CheW is an adaptor protein that links receptors to the kinase CheA in bacterial chemotaxis, and the version targeted here comes from Paenibacillus. The site is a largely hydrophobic patch of strands and loops with polar residues around it, and the binder is a helical miniprotein of 65 residues. Every complex below is a computed model, and every binding outcome is a prediction, not a measurement.

Target sequence: MQGTGQEQYVEFGIESEQYAIRIQDIHEIIKMQNITQIPNVMPYVKGVINLRGKIVPVISLRNLFQHDEKEYSKTTRIVVVHHQEDAVGIVVDRVNKVTTFSDIQLPPDCVGGISGSFFTGIGFTDSGLVGILKLDEVLVHE

Starting binder: ESLDYRRFRELRRELKRGSSLKRVRRAFKKFANTLGMPDVNEKDYDRSQIRFFYRILKLPKERRQ

Predicted complex (target, then binder):
């Protein structure tokens, strides 16, 4: 585990809610592209994409957090993360900025109607709360 | 059953049986082909990567039903 002075995060949005992932865990952020659907998968599994000859599974954070379906827009992004040596794409409504948090608290049992188990922390900013995602829980929801 | 679903179930079978890496890669490649991704090189994947790919997709069987 390497620490810098303050870890950087990518902040992104789902509806009016803000979330973040450590920048170290992000491989790249790409614009929305056609996702090849796979029949009979869970609703939050959108399918797969071909990323330069790699087949990358794509999940929807919106669906995982039980929000209504929404048409993709110009701001929709796929955040491709590393989890160990594996890549997974996460669909988000928009990507806001790279940021740091001077104040991170433990997540409560429930964050905006979502289980706190999905978060490693809650970042506090002038504009509100940011849920810092726990990738183990988000990517492999068992 | 659609061909891509059948190929995915075949991949699951090879993973659960503990088949050779060659067999697992072949099943993985067949699945990728049905998805219109023939440029995926299965030789770039080891067993754990293919297993993780399968786990993320979590084909429903008796789970979540």

Each design is compared with the reference, the best binder up to that point. Replacements are always in the binder, and target residues are marked as CheW's.

## Design 1: D4V and K61E

D4, in the first helix, rests against CheW P39, while K61, in the fourth, has no stable partner on the target. What do D4V and K61E do?

Result: The pair is predicted to boost binding and becomes the reference. V4 still meets CheW P39, E61 makes no lasting contact, and R55 loses its salt bridge to CheW E142. Valine may suit the nonpolar proline ring better than aspartate does, though neither replacement is tested alone.

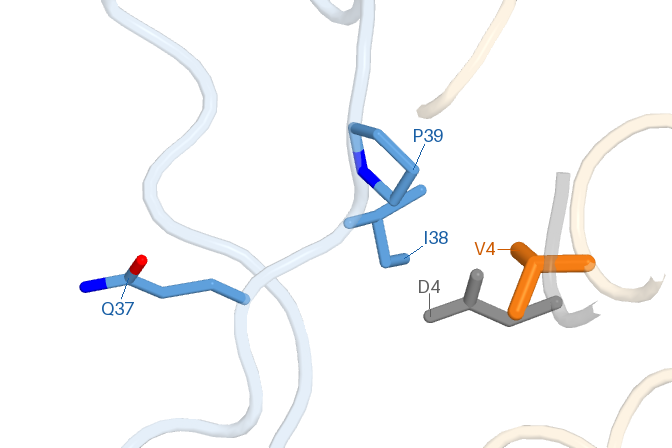
D4V beside CheW Q37, I38 and P39, with the old side chain gray, the new one orange and target residues blue. Each close-up shows one of several predicted models, with close polar atoms joined by dashes; a bond that most other predictions lack is treated as absent in the text.

## Design 2: Y5R and F53I

Y5 has no consistent contact in the reference, while F53, in the third helix, lies against CheW V48, I55 and P57. How do Y5R and F53I fare?

Result: Together they are predicted to boost binding, and both carry forward. R5 meets CheW I38 and P39 and hydrogen-bonds to the proline's backbone. I53 keeps only CheW P57, and I56 leaves CheW L139. The gain could reflect the new hydrogen bond, an easier fit at 53, or both.

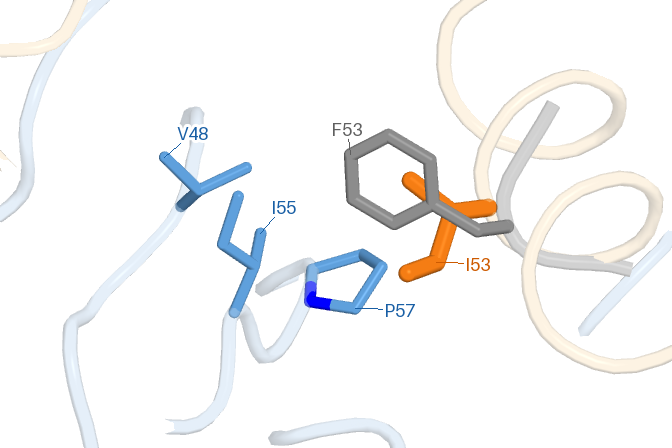
F53I with CheW V48, I55 and P57.

## Design 3: R5Y and Q49K

R5 hydrogen-bonds to the backbone of CheW P39, and Q49, in the third helix, to that of CheW E85. What happens with R5Y and Q49K?

Result: This design is predicted to diminish binding, so the reference stands. Y5 rests on CheW P39 and N40, and K49 only grazes CheW E85 and D86. Both backbone hydrogen bonds disappear, which plausibly accounts for the decline.

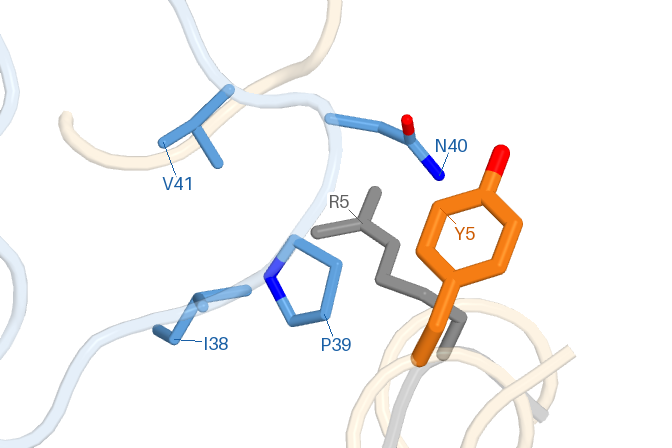
R5Y beside CheW I38, P39, N40 and V41.

## Design 4: F52N and I56F

In the third helix, F52 covers CheW D86 and V88, and I56 touches CheW P57. What if F52N and I56F move the aromatic ring one turn along?

Result: The swap is predicted to diminish binding sharply and is dropped. N52 hydrogen-bonds to CheW D86 but leaves CheW V88. F56 reaches CheW P57, I59, V88 and L139, while I53 comes off that proline. The larger ring may displace its neighbor, or asparagine may be too polar for its place.

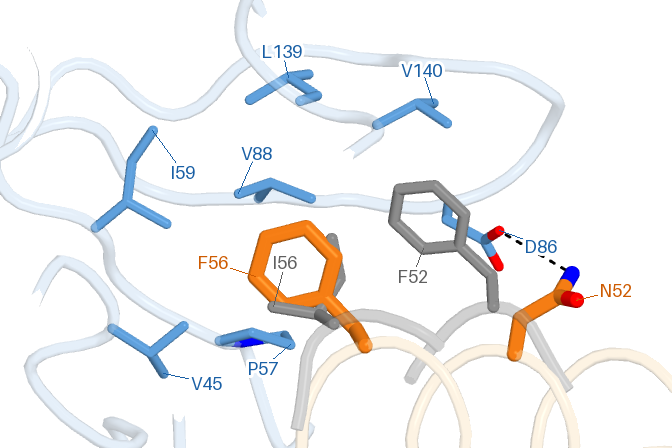
F52N and I56F among CheW P57, I59, D86, V88 and L139.

## Design 5: M37L

M37 extends from a binder loop to CheW V48, I49, N50 and I55. Does the conservative replacement M37L matter?

Result: On its own, it is predicted to diminish binding greatly, and methionine stays. L37 retains only CheW N50 and I55. Methionine's flexible, unbranched chain probably follows this strand surface in a way that the shorter, forked leucine cannot.

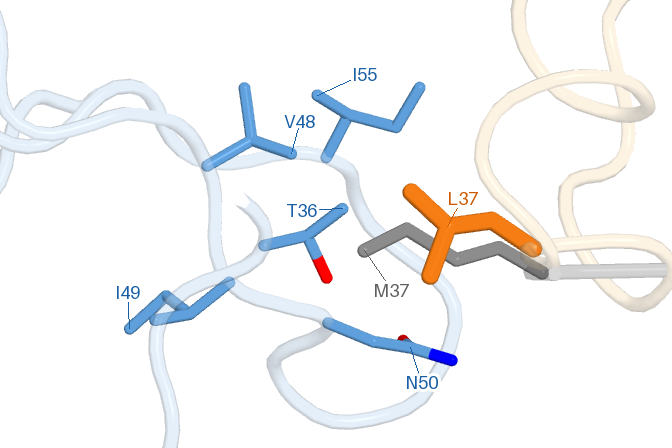
M37L against CheW V48, I49, N50 and I55.

## Design 6: I53H

I53 sits against CheW P57. What comes of putting a polar ring there with I53H?

Result: Histidine is predicted to diminish binding substantially and is not kept. H53 touches CheW I55 and P57 and hydrogen-bonds to CheW D86 and the backbone of CheW I55. R63 gains hydrogen bonds too, so the contacts alone do not explain the loss. One possibility is that these bonds fail to repay the cost of removing water from histidine.

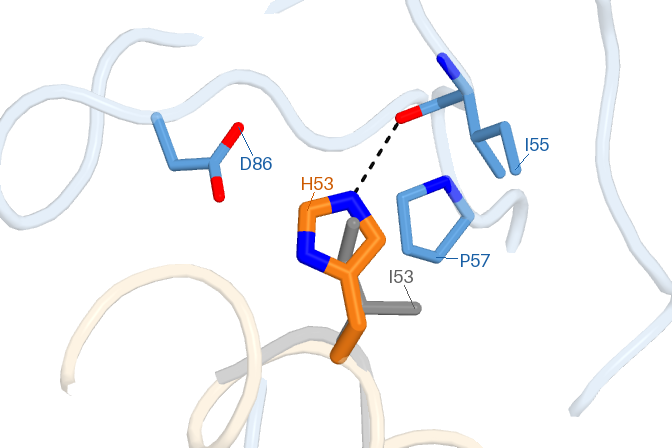
I53H with CheW I55, P57 and D86.

## Design 7: V40E and I56V

Loop residue V40 leans on CheW I55, and I56 on CheW P57. How does the binder respond to V40E and I56V?

Result: They are predicted to diminish binding severely, leaving the reference in place. The model cannot position this binder reliably, so its contacts are unknown. A charge beside hydrophobic CheW I55 and a shorter side chain at 56 could each contribute.

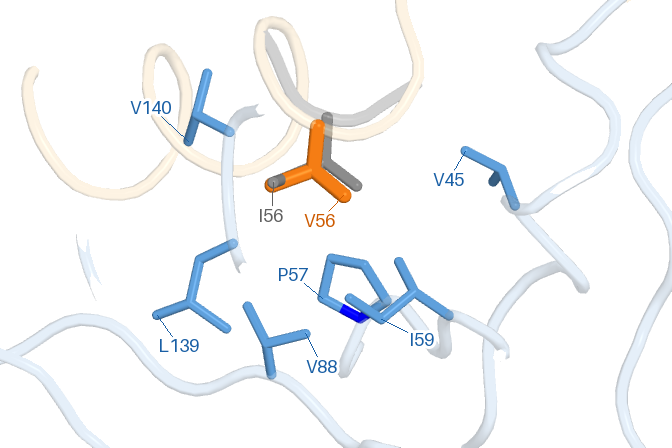
I56V shown with CheW V45, P57, V88 and L139.

## Design 8: F8L

F8, in the first helix, has no lasting contact with the target. What is the effect of F8L?

Result: Leucine is predicted to boost binding and joins the reference. L8 only brushes CheW I38, but V4 and F31 now reach that residue, and F31 also meets CheW I55. Meanwhile L35 loses CheW T36, and M37 loses CheW V48 and I49. The benefit seems indirect, perhaps because a smaller side chain lets the first two helices settle differently.

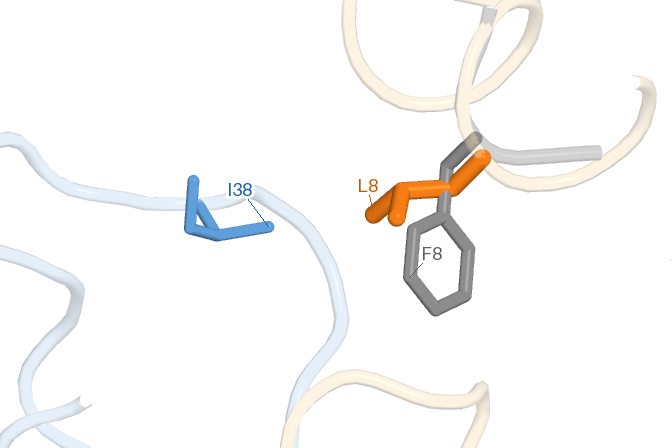
F8L near CheW I38.

## Design 9: N41R and L57I

Loop residue N41 skims CheW G53, and L57, in the third helix, contacts CheW V48. Where do N41R and L57I lead?

Result: The combination is predicted to diminish binding and is set aside. R41 remains peripheral, while I57 trades CheW V48 for CheW I38 and V45. The contacts that V4 and F31 gained with F8L vanish. Branching closer to the backbone at 57 may shift the packing, although R41 cannot be ruled out.

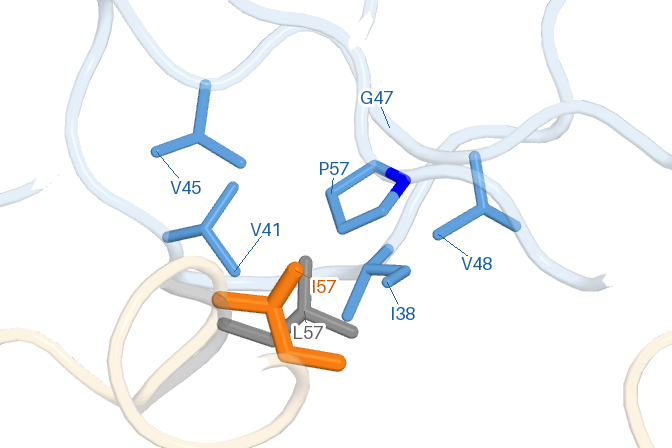
L57I among CheW I38, V45 and V48.

## Design 10: V4D and R5E

V4 touches CheW I38 and P39, and R5 hydrogen-bonds to that proline's backbone. What if V4D and R5E make both positions acidic?

Result: The two acids are predicted to diminish binding markedly, and neither is retained. D4 hardly reaches CheW Q37 and P39. E5 touches CheW P39 and N40 and hydrogen-bonds to the latter, but the backbone bond is gone. A likely factor is that charged glutamate cannot donate a hydrogen bond to a carbonyl, and lost nonpolar packing at 4 may add to the cost.

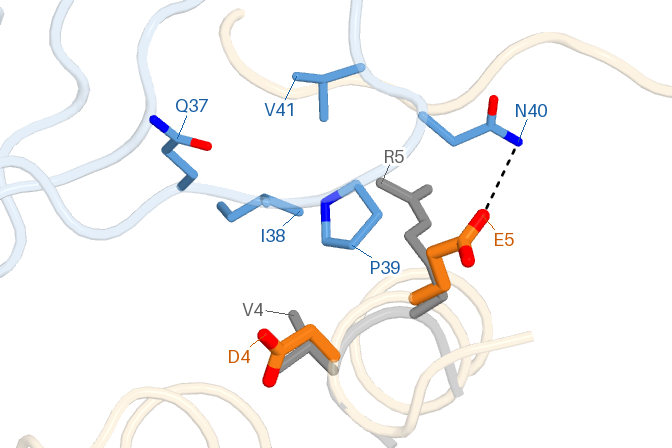
V4D and R5E along CheW Q37, I38, P39 and N40.

## Design 11: D46S and L59T

D46 has no regular target partner, and L59 makes only glancing contact with CheW N40. What do the loop replacements D46S and L59T bring?

Result: This design is predicted to boost binding and takes over as the reference. T59 settles against CheW N40, while S46 still lacks a partner. Small, polar threonine may suit this polar edge better than leucine, though an indirect effect of S46 is possible.

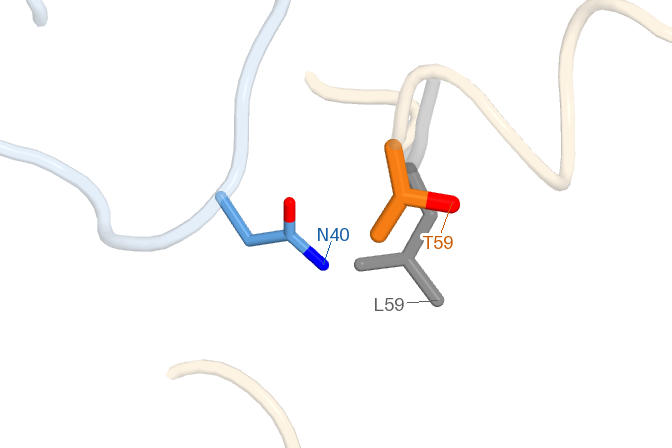
L59T next to CheW N40.

## Design 12: F28Y and A32T

In the second helix, F28 presses on CheW I55, which A32 only just reaches. How do the larger side chains of F28Y and A32T compare?

Result: Predicted binding is essentially unchanged, and the reference stays. T32 now rests on CheW I55, as does I53, while Y28 and F31 draw back from it. These gains and losses may simply cancel.

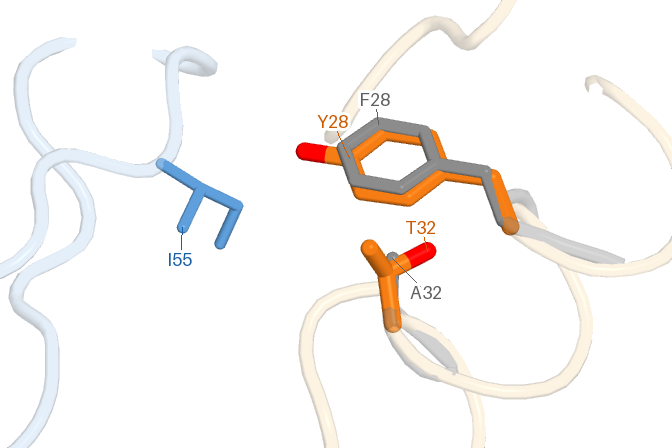
F28Y and A32T around CheW I55.

## Design 13: L8V and E61Y

L8 lightly touches CheW I38, and E61 has no persistent contact. What follows from L8V and E61Y?

Result: Binding is predicted to hold about level, so neither is adopted. Neither new side chain engages the target consistently, and R5 loses its packing against CheW P39. The outcome fits the idea that position 8 mainly benefits from being smaller than phenylalanine.

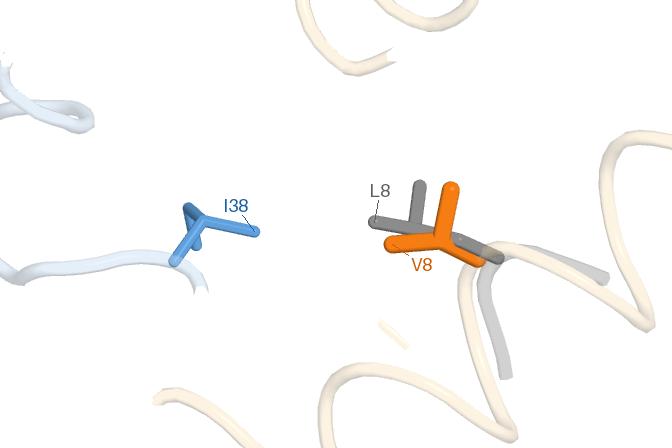
L8V near CheW I38.

## Design 14: L57W and T59N

L57 lies against CheW I38 and V48, and T59 against CheW N40. What changes with L57W and T59N?

Result: The pair is predicted to diminish binding steeply and is discarded. N59 keeps CheW N40, and W57 spreads across CheW I38, V41, V48, I55 and P57. However, F31 and L35 lose CheW I38, and M37 loses CheW I55. Tryptophan's bulk may be pushing these neighbors out of place, though it is not tested alone.

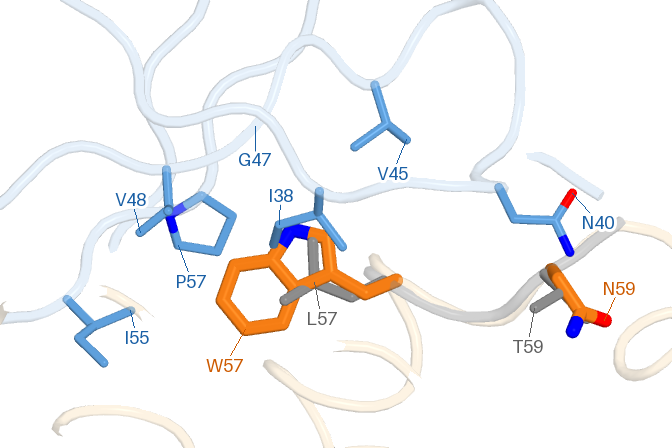
L57W and T59N with CheW I38, N40, V48, I55 and P57.

## Design 15: R63L

R63, in the fourth helix, touches CheW M42 and hydrogen-bonds to CheW Y44 and the backbone of CheW H141. What does R63L do?

Result: The prediction shows little difference in binding, and arginine remains. L63 keeps the contact with CheW M42 but cannot form the hydrogen bonds. Those bonds may be worth little if water can satisfy the same groups.

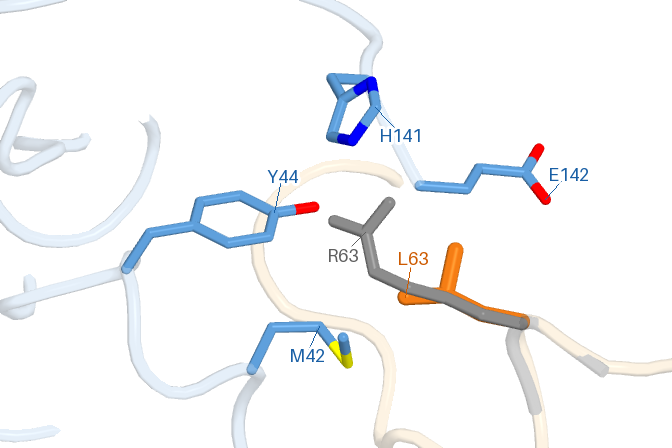
R63L beside CheW M42, Y44 and H141.

## Design 16: F52L

F52 spans CheW D86, V88 and V140. How does the design fare when F52L removes its ring?

Result: Binding is predicted to stay much the same, and the reference is retained. L52 touches only CheW D86, but I56 picks up CheW V88, which may compensate. An aromatic ring appears dispensable here.

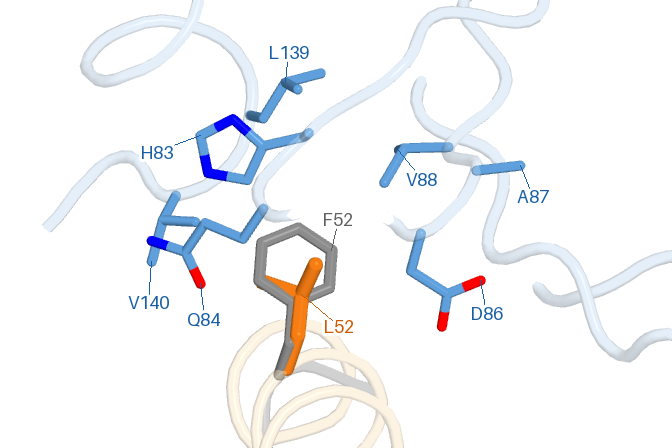
F52L with CheW D86, V88 and V140.

## What CheW wants from a binder

The best of the series is design 11, which carries D4V, Y5R, F8L, D46S, F53I, L59T and K61E. Together these are predicted to boost binding greatly over the start, and the interface is modeled with confidence.

Final binder: ESLVRRRLRELRRELKRGSSLKRVRRAFKKFANTLGMPDVNEKDYSRSQIRFIYRILKTPEERRQ

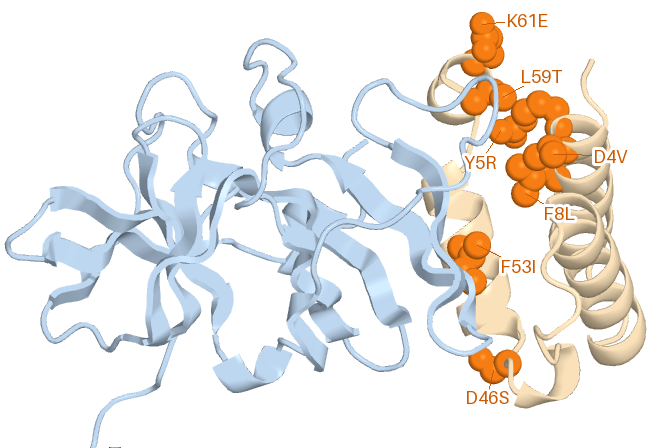
The final complex, with CheW pale blue, the binder pale orange and side chains that differ from the start as orange spheres.

The predictions favor a closely fitted hydrophobic center. F28, F31, M37 and V40 cover CheW I55, while V4, F31, L35 and L57 gather around CheW I38, and I53 and I56 meet CheW P57. Single replacements give the clearest preferences: methionine over leucine at 37, isoleucine over histidine at 53, and leucine over phenylalanine at 8. Paired replacements suggest keeping valine at 4 and 40, isoleucine at 56 and leucine at 57.

Around that center, the favored designs use R5 and Q49 to hydrogen-bond to the target backbone and place a small polar residue at 59. D39, D44, Y45 and R55 add polar contacts in the model but are never varied. Positions 28, 32, 61 and 63 appear more tolerant, and 52 accepts leucine.

The predictions argue against an acidic pair at 4 and 5, polar or charged groups in the hydrophobic center, and probably large aromatics at 56 or 57. A side chain that touches more of CheW can still diminish predicted binding, so judge each replacement by what happens to its neighbors as well.